# Refining a Two-Helix Grip on a DUF6933 Domain Protein

The target is a DUF6933 domain-containing protein from Gammaproteobacteria, and the binder is a 71-residue minibinder.

Target sequence: MTKAVPNLLILKCTTKLQKEIHLKSDDLISITKADENLWSWYANLVVVDDVKCVLFVNERTLFSFIVPNLKPEHFKNLDQIFKNRLILALSNERISGNQINLICPEFVSVNFAKTKNNSVTGTASSLSNRYKRLIKEKEIHQSDAVSKTTHIINTSGMASLQYRSPLEVLERELQYIGYEIQ

Starting binder, the first template: SHFAHLSRAAQYAARLDPKSGGDEEIQEELRKVEKLLVEASYKPKDGGDLFDEAERRLDKAAKLVAKKRKR

Folding the sequences together gives this model.
């Protein structure tokens, strides 16, 4: 018995981000069940010193990354930019190409949804503030400042993960999925 | 296809860094690769030239690593 890898990533967008992308209610899929898994992500607009960024947080592992300096034309392609930056974030944490392909399969579709008020939403708000503080202490427009901040956050123990880091949880989830597929 | 090349280039760049830490010339090429890949990430349809340049610089860095090890 084989477990299929989904052909869909879900971005649960906050109201501010929906407005920035110009999403209408017809563009949002309806979520009737909790699906906090490796293919479901929270997305929030974050403004740092008048620069628009988007924070992405995995709902299962709390692995996160931020995409800085987004212009209006970028929001029109946020699905594709999300996938590209996810690949870079995972590669920077030395996640293998095979494992990246489990998280973000080539040509996977992205659907937008509304956020729900759950534990991920609260944690994501806290993460937004941590990214803001660390990036203000470093120069936000420098690529290595963003990479260093992302690494610090993803390797820091979190109370909601029983003091494991998001990266530790992600690596364990990927090992588990690898065994199930084989 | 560009996503697959991006993933391979990013993976290779990440693996090179631990083996070549401390060498200024190698680190500079890897910084240039990182900048090119980041720029390409914002251009989902038009990043091919940036990807090609990143691969050229990655090849240069790999050759520098091999040259230093033969010392």
């Amino acid at each position: 018995m084989t477990k299929a890898v989904p052909n869909l990533l879900i971005l649960k967008c906050t109201t501010k981000l929906q407005k920035e992308i110009h999403l209408k209610s017809d563009d949002l899929i309806s979520i009737t069940k909790a699906d906090e898994n490796l293919w479901s992500w929270y997305a929030n607009l974050v403004v740092v010193d008048d620069v628009k960024c988007v924070l992405f947080v995995n709902e299962r592992t709390l692995f996160s990354f931020i995409v800085p300096n987004l212009k209006p034309e970028h929001f029109k392609n946020l699905d594709q930019i999300f996938k590209n930056r996810l690949i870079l974030a995972l590669s920077n944490e030395r996640i293998s190409g095979n494992q990246i392909n489990l998280i973000c399969p080539e040509f996977v579709s992205v659907n937008f949804a509304k956020t729900k008020n759950n534990s991920v939403t609260g944690t994501a708000s806290s993460l937004s503030n941590r990214y803001k503080r660390l990036i203000k202490e470093k120069e936000i427009h420098q690529s290595d400042a963003v990479s260093k901040t992302t690494h610090i956050i993803n390797t820091s123990g979190m109370a909601s993960l029983q003091y494991r880091s998001p990266l530790e949880v992600l690596e364990r989830e990927l090992q588990y999925i690898g065994y199930e597929i084989q | 296809s560009h996503f697959a090349h991006l993933s391979r280039a990013a993976q290779y760049a990440a693996r090179l860094d631990p083996k070549s830490g401390g060498d200024e010339e190698i680190q500079e090429e890897l910084r240039k690769v990182e900048k090119l890949l980041v720029e390409a990430s914002y251009k989902p349809k038009d990043g091919g030239d940036l990807f090609d340049e990143a691969e050229r610089r990655l090849d240069k860095a790999a050759k520098l690593v091999a040259k230093k090890r033969k010392r």

Every structure and every verdict below is computed, not measured: predicted interface scores, rather than laboratory affinities, decide how each design is judged.

## The end of helix 2 and the middle of helix 1

The first design makes the swap Tyr42Asn, near the end of the binder's helix 2. In the template, Tyr42 rests against the target's Val67, Leu70 and His74. It also hydrogen-bonds to the backbone of the target's Pro68 and to its Arg85. For the Tyr42Asn variant, predicted binding to the target probably deteriorates, and by a wide margin, so the template stays. The model finds no placement it trusts, so the new contacts cannot be read. A likely reason is that asparagine is too small, and lacks the aromatic ring, to replace tyrosine's broad contact.

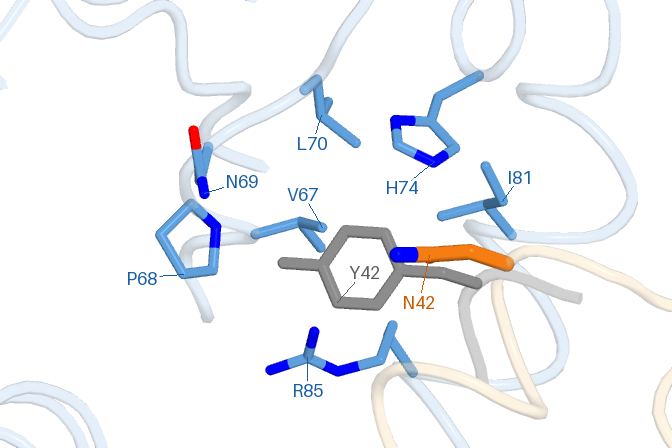
Tyr42Asn, with the old side chain in gray, the new one in orange and target residues including Val67, Leu70, His74 and Arg85 in blue. In every panel, a dashed line is a polar contact in that particular model; some don't hold up in repeat predictions, and the text doesn't count them.

The next design is Ala10Leu, in the middle of helix 1, where the template's alanine only grazes the target's Leu88 and Ser91. Ala10Leu leaves the predicted hold of the binder on the target, versus the template, about as it was, and the swap is not kept. The binder shifts, and Leu10 itself finds no lasting contact. Elsewhere, Phe3 reaches the target's Leu88, Arg8 reaches its Gly97 and Ser41 hydrogen-bonds to its Arg85. In exchange, Leu6 leaves Asn84 and Ala14's backbone loses its bond to Arg94. These gains and losses may roughly cancel.

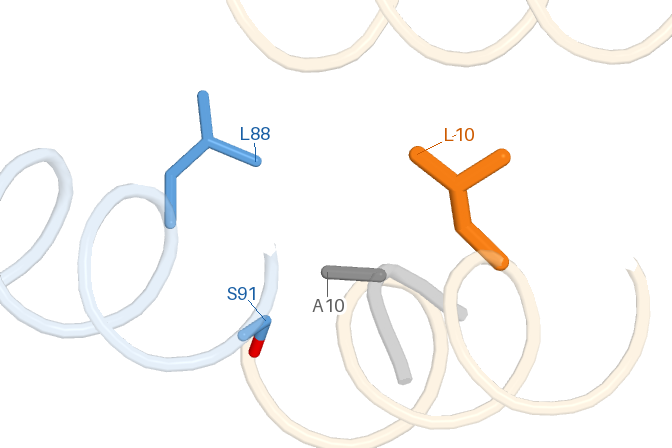
Ala10Leu beside the target's Leu88 and Ser91.

Ser41Val returns to helix 2, one position before Tyr42. Ser41 hydrogen-bonds through its backbone to the target's Asn84 and lies against Arg85. What the Ser41Val variant does to predicted binding, relative to the template, is reduce it sharply, so the serine remains. No reliable pose emerges. Valine is bulkier and cannot hydrogen-bond through its side chain, which may matter beside polar neighbors. Still, the template's bond here comes from the backbone, so the contacts alone do not settle the cause.

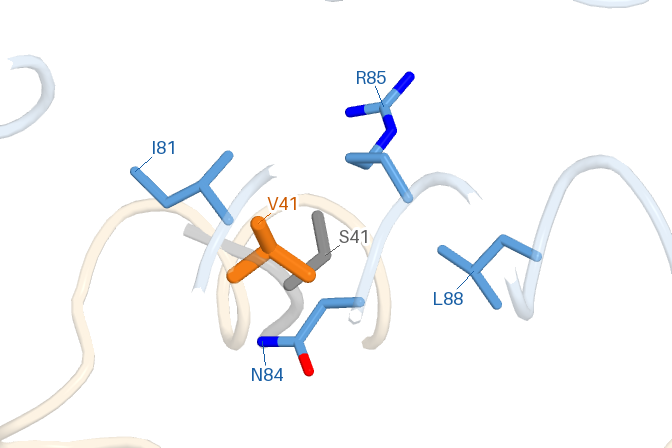
Ser41Val, laid onto the template's pose, near the target's Asn84 and Arg85.

## The polar contacts on both helices

Glu34Leu sits earlier on helix 2, where Glu34 hydrogen-bonds to the target's Ser147. Glu34Leu: predicted binding deteriorates heavily versus the template, which carries on unchanged. The model again offers no dependable pose. Leucine's side chain cannot form a hydrogen bond, so the link to Ser147 has no obvious substitute.

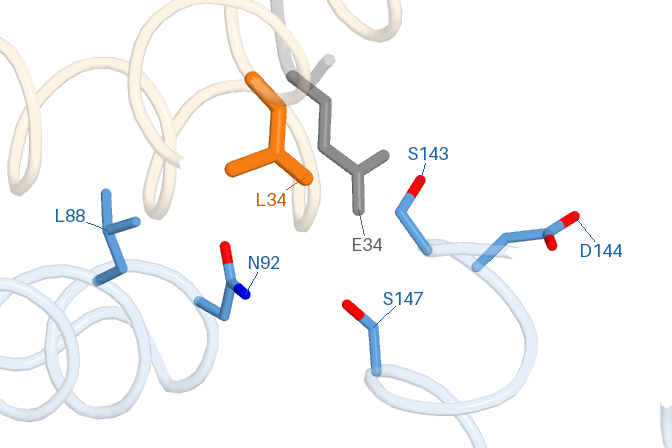
Glu34Leu, laid onto the template's pose, near the target's Ser143 and Ser147.

Gln11Leu changes helix 1. Gln11 hydrogen-bonds to the target's Ser91 and to the backbone of its Ile95, and also touches Ser96. For the Gln11Leu variant, predicted binding to the target probably deteriorates, so glutamine is retained. Leu11 keeps only a packing contact with Ser91. Leu6 also leaves the target's Asn84, and Ala14's backbone bond to Arg94 disappears. The likely cost is polarity: leucine cannot replace glutamine's side-chain hydrogen bonds.

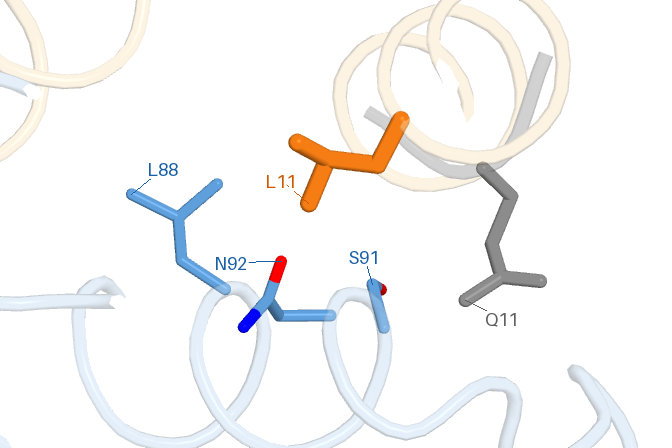
Gln11Leu, with the template binder laid onto the new pose, near the target's Leu88 and Ser91.

Glu34Pro revisits the residue that bonds to the target's Ser147. Glu34Pro leaves the predicted hold of the binder on the target, versus the template, looser, though by less than the leucine swap did. The template does not change. Pro34 makes no lasting contact with the target. Like leucine, proline has no side-chain group to hydrogen-bond to Ser147. The contacts do not explain why leucine fares worse.

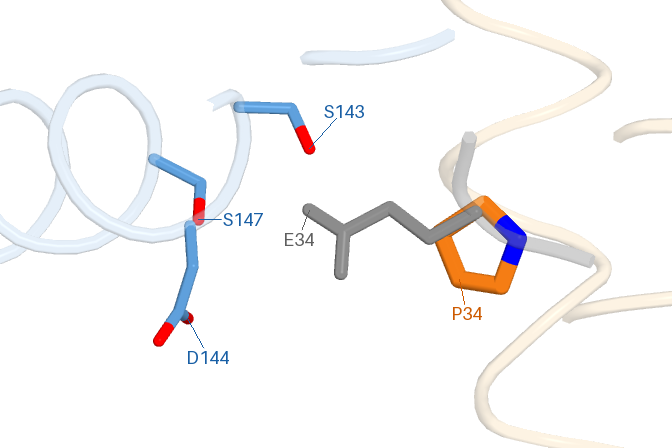
Glu34Pro near the target's Ser143, Asp144 and Ser147.

## The leucine contacts and the tyrosine between them

Leu37Asp lies one helical turn after Glu34. Leu37 packs against the target's Leu88. What the Leu37Asp variant does to predicted binding, relative to the template, is reduce it severely, and leucine stays. The model cannot place this variant with confidence. A charged side chain is probably a poor partner for the greasy Leu88.

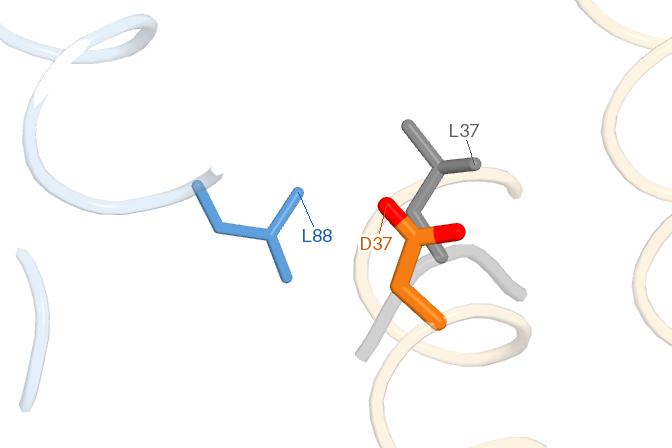
Leu37Asp, laid onto the template's pose, beside the target's Leu88.

Leu37Pro tests the same contact with Leu88. Leu37Pro: predicted binding deteriorates greatly versus the template, so it too is set aside. Pro37 still touches Leu88, but the binder shifts. Phe3 gains Leu88, while Ser7 and Ser41 hydrogen-bond to the target's Ser91 and Arg85. Leu6 loses Asn84, and Ala14's backbone loses Arg94. Proline fits poorly within a helix, which may outweigh the contacts gained.

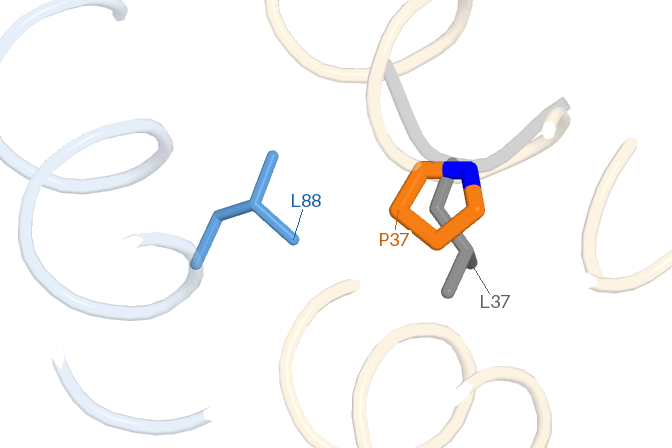
Leu37Pro beside the target's Leu88.

Leu6Ser moves to the early part of helix 1, where Leu6 packs on the target's Asn84 and Leu88. For the Leu6Ser variant, predicted binding to the target probably deteriorates, again by a wide margin, and the template is kept. Ser6 holds no steady contact. Serine is small and polar, so it likely cannot supply the greasy surface that leucine offers Leu88.

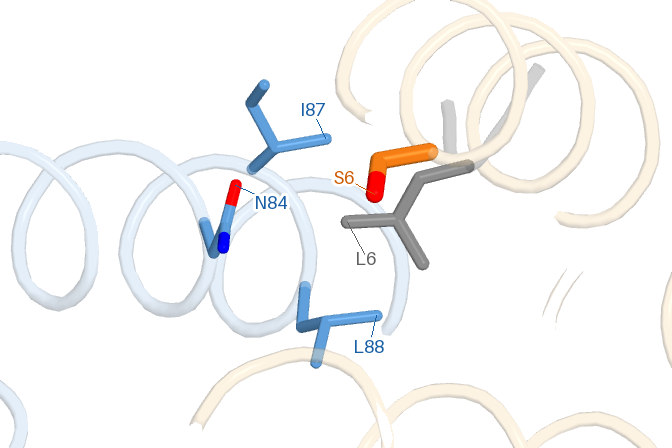
Leu6Ser near the target's Asn84, Ile87 and Leu88.

Tyr42Arg returns to the tyrosine that touches the target's Val67, Leu70 and His74 and bonds to Pro68's backbone and Arg85. Tyr42Arg leaves the predicted hold of the binder on the target, versus the template, much looser, so Tyr42 remains. No trustworthy pose is available. Arginine is long, but it is not aromatic, and its positive charge probably sits badly near the target's Arg85.

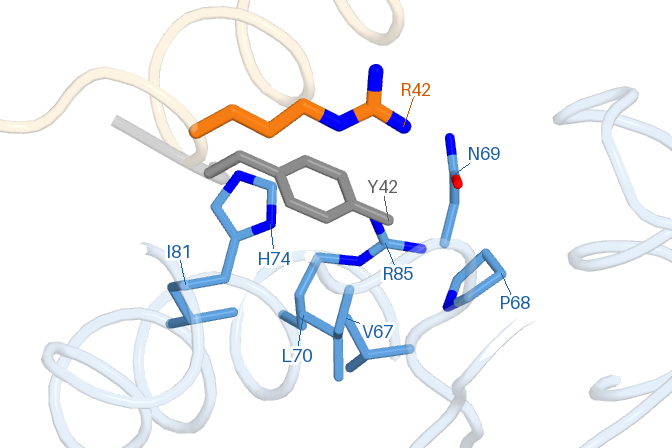
Tyr42Arg, laid onto the template's pose, near the target's Val67, Leu70, His74 and Arg85.

Leu6His again replaces the leucine that packs on the target's Asn84 and Leu88. What the Leu6His variant does to predicted binding, relative to the template, is reduce it, though less than serine does. The swap is dropped. His6 has no lasting contact, although Ser41 gains a hydrogen bond to the target's Arg85. Histidine is larger than serine but still more polar than leucine, a probable drawback beside Leu88.

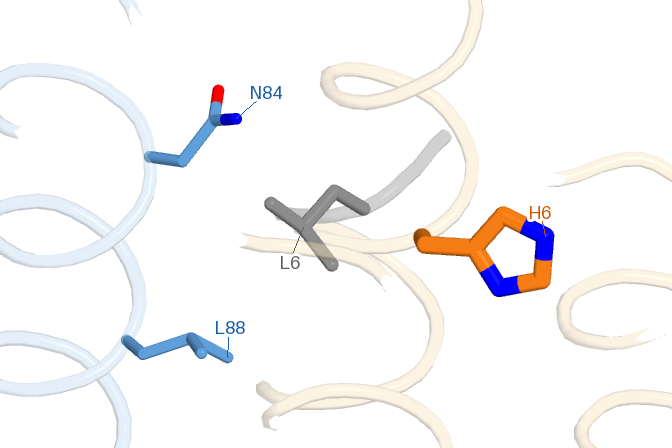
Leu6His near the target's Asn84 and Leu88.

Leu37Val keeps a greasy side chain opposite the target's Leu88, where Leu37 packs. Leu37Val: predicted binding deteriorates versus the template, and leucine is retained. Val37 still touches Leu88, and Ser41 gains a bond to the target's Arg85, but Ala14's backbone bond to Arg94 is lost. Valine's smaller side chain may fill the space less well.

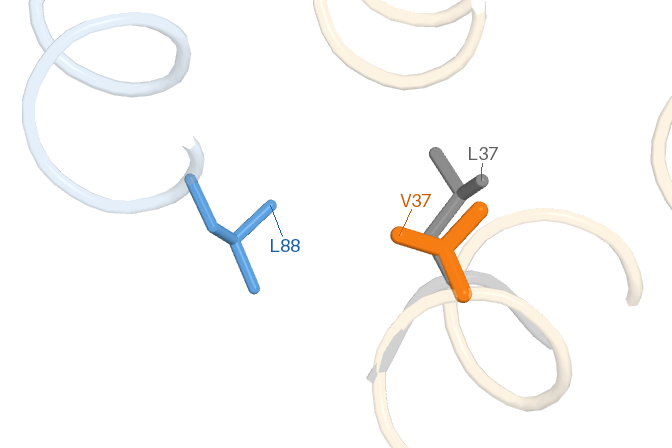
Leu37Val beside the target's Leu88.

## The face of helix 1

Ala14Gln lies farther along helix 1. Ala14's only listed contact is a backbone hydrogen bond to the target's Arg94. For the Ala14Gln variant, predicted binding to the target probably improves, and this design becomes the template. Gln14 keeps the backbone bond, while its side chain packs on Arg94 and hydrogen-bonds to the backbone of the target's Ile95. Lys43's backbone also gains a bond to Asn84. The longer, polar side chain plausibly helps by reaching partners that alanine cannot.

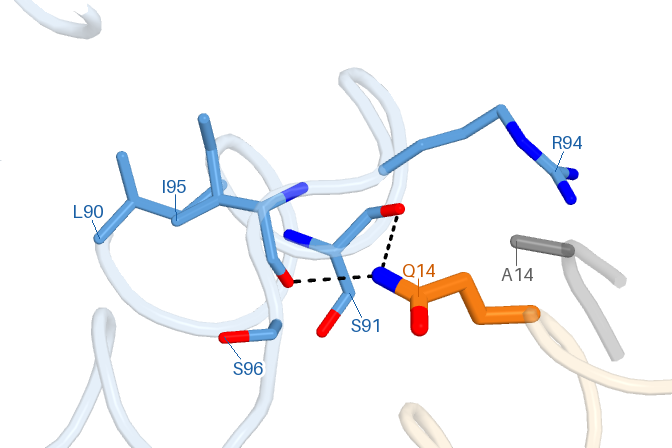
Ala14Gln near the target's Ser91, Arg94 and Ile95.

Ser7Phe is built on the Ala14Gln template. Ser7, near the start of helix 1, only brushes the target's Ile87. Ser7Phe leaves the predicted hold of the binder on the target, versus the template, tighter, so both swaps are now carried forward. Phe7 packs on the target's Ile87, Gly97, Ile100 and Asn101. Gln11 gains a hydrogen bond to Ser91 but leaves Gly97, and Gln14 gives up its bond to Ile95's backbone. The large aromatic ring probably repays this with much broader greasy contact.

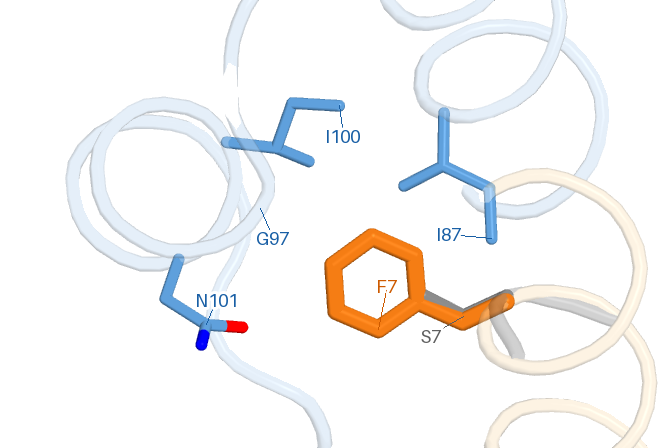
Ser7Phe among the target's Ile87, Gly97, Ile100 and Asn101.

## The outer side of helix 2 and helix 3

Lys35Ser changes a helix 2 residue that comes only marginally near the target's Ser143. What the Lys35Ser variant does to predicted binding, relative to the template, is essentially nothing, and lysine stays. Ser35 is just as marginal. Elsewhere, Gln14 gains a hydrogen bond to the backbone of the target's Arg94, while Pro18 stops packing on that residue. With so little contact before or after, a small effect is unsurprising.

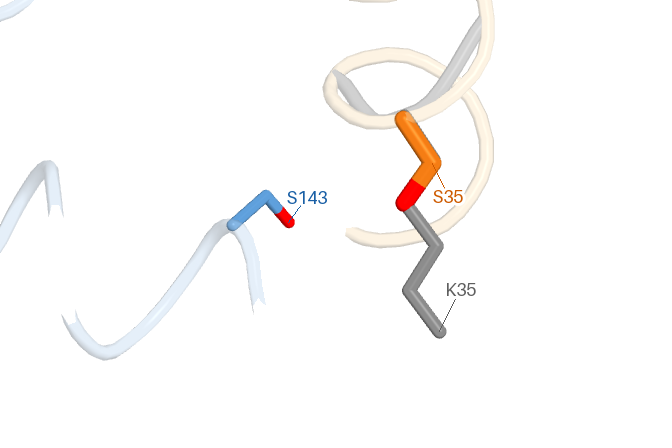
Lys35Ser near the target's Ser143.

Arg69Gln is on helix 3, where Arg69 has no steady contact with the target. Arg69Gln: predicted binding holds steady versus the template, and the swap is not adopted. Gln69 has no steady contact either. Pro18 loses its packing on the target's Arg94, and Lys43's backbone loses Asn84, yet the prediction hardly moves. The swap probably matters little because it lies away from the interface.

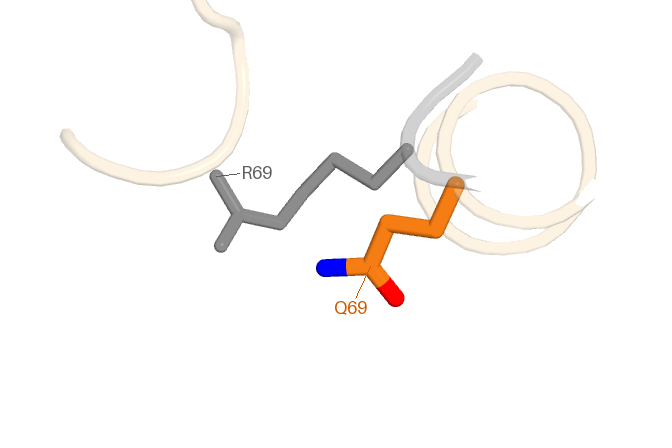
Arg69Gln, with no target residue close enough to be drawn.

## The whole interface

The best design overall is Ser7Phe/Ala14Gln, predicted to bind far better than the starting binder.

Final binder sequence: SHFAHLFRAAQYAQRLDPKSGGDEEIQEELRKVEKLLVEASYKPKDGGDLFDEAERRLDKAAKLVAKKRKR

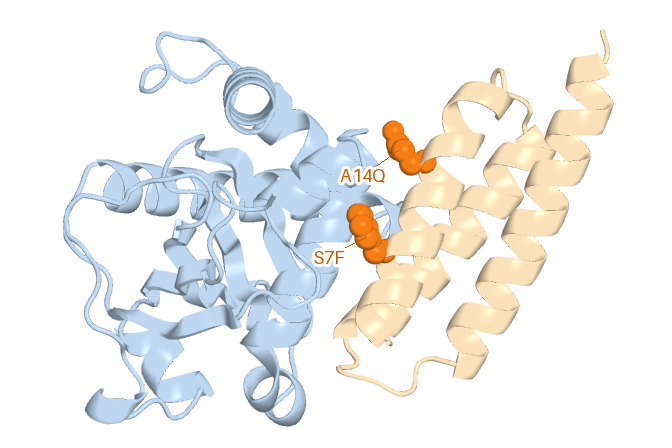
The whole final complex, with the target in pale blue, the binder in pale orange and the side chains that differ from the start as orange spheres.

The predictions favor a binder that lays two helices across this target, with greasy side chains at the center. Positions 6 and 37 want leucine, facing the target's Leu88: polar replacements at 6 fail, and at 37 even valine loses ground. Position 7 suits a large aromatic such as phenylalanine, which spreads over Ile87, Gly97, Ile100 and Asn101. Position 42 favors tyrosine, whose ring and hydrogen bonds neither asparagine nor arginine replaces.

Around that center, the predictions favor polar side chains. Glutamine at 11 bonds to the target's Ser91 and to nearby backbone. Glutamine at 14 improves on alanine, though its exact partners change once Phe7 arrives: in the final model it packs on Ser91. Glutamate at 34 does better than leucine or proline, probably through Ser147, although that bond is not among the final model's listed contacts. Serine at 41 is preferred to valine, for reasons that remain unclear.

What to avoid is charge facing Leu88, proline within helix 2, and greasy replacements where the binder makes hydrogen bonds. Added bulk needs a surface to meet: it helps at 7 but does nothing useful at 10. Nor does a new contact elsewhere guarantee a gain, since several weaker designs pick up a bond to Arg85. Positions 35 and 69 appear tolerant, at least to the single swap tried at each.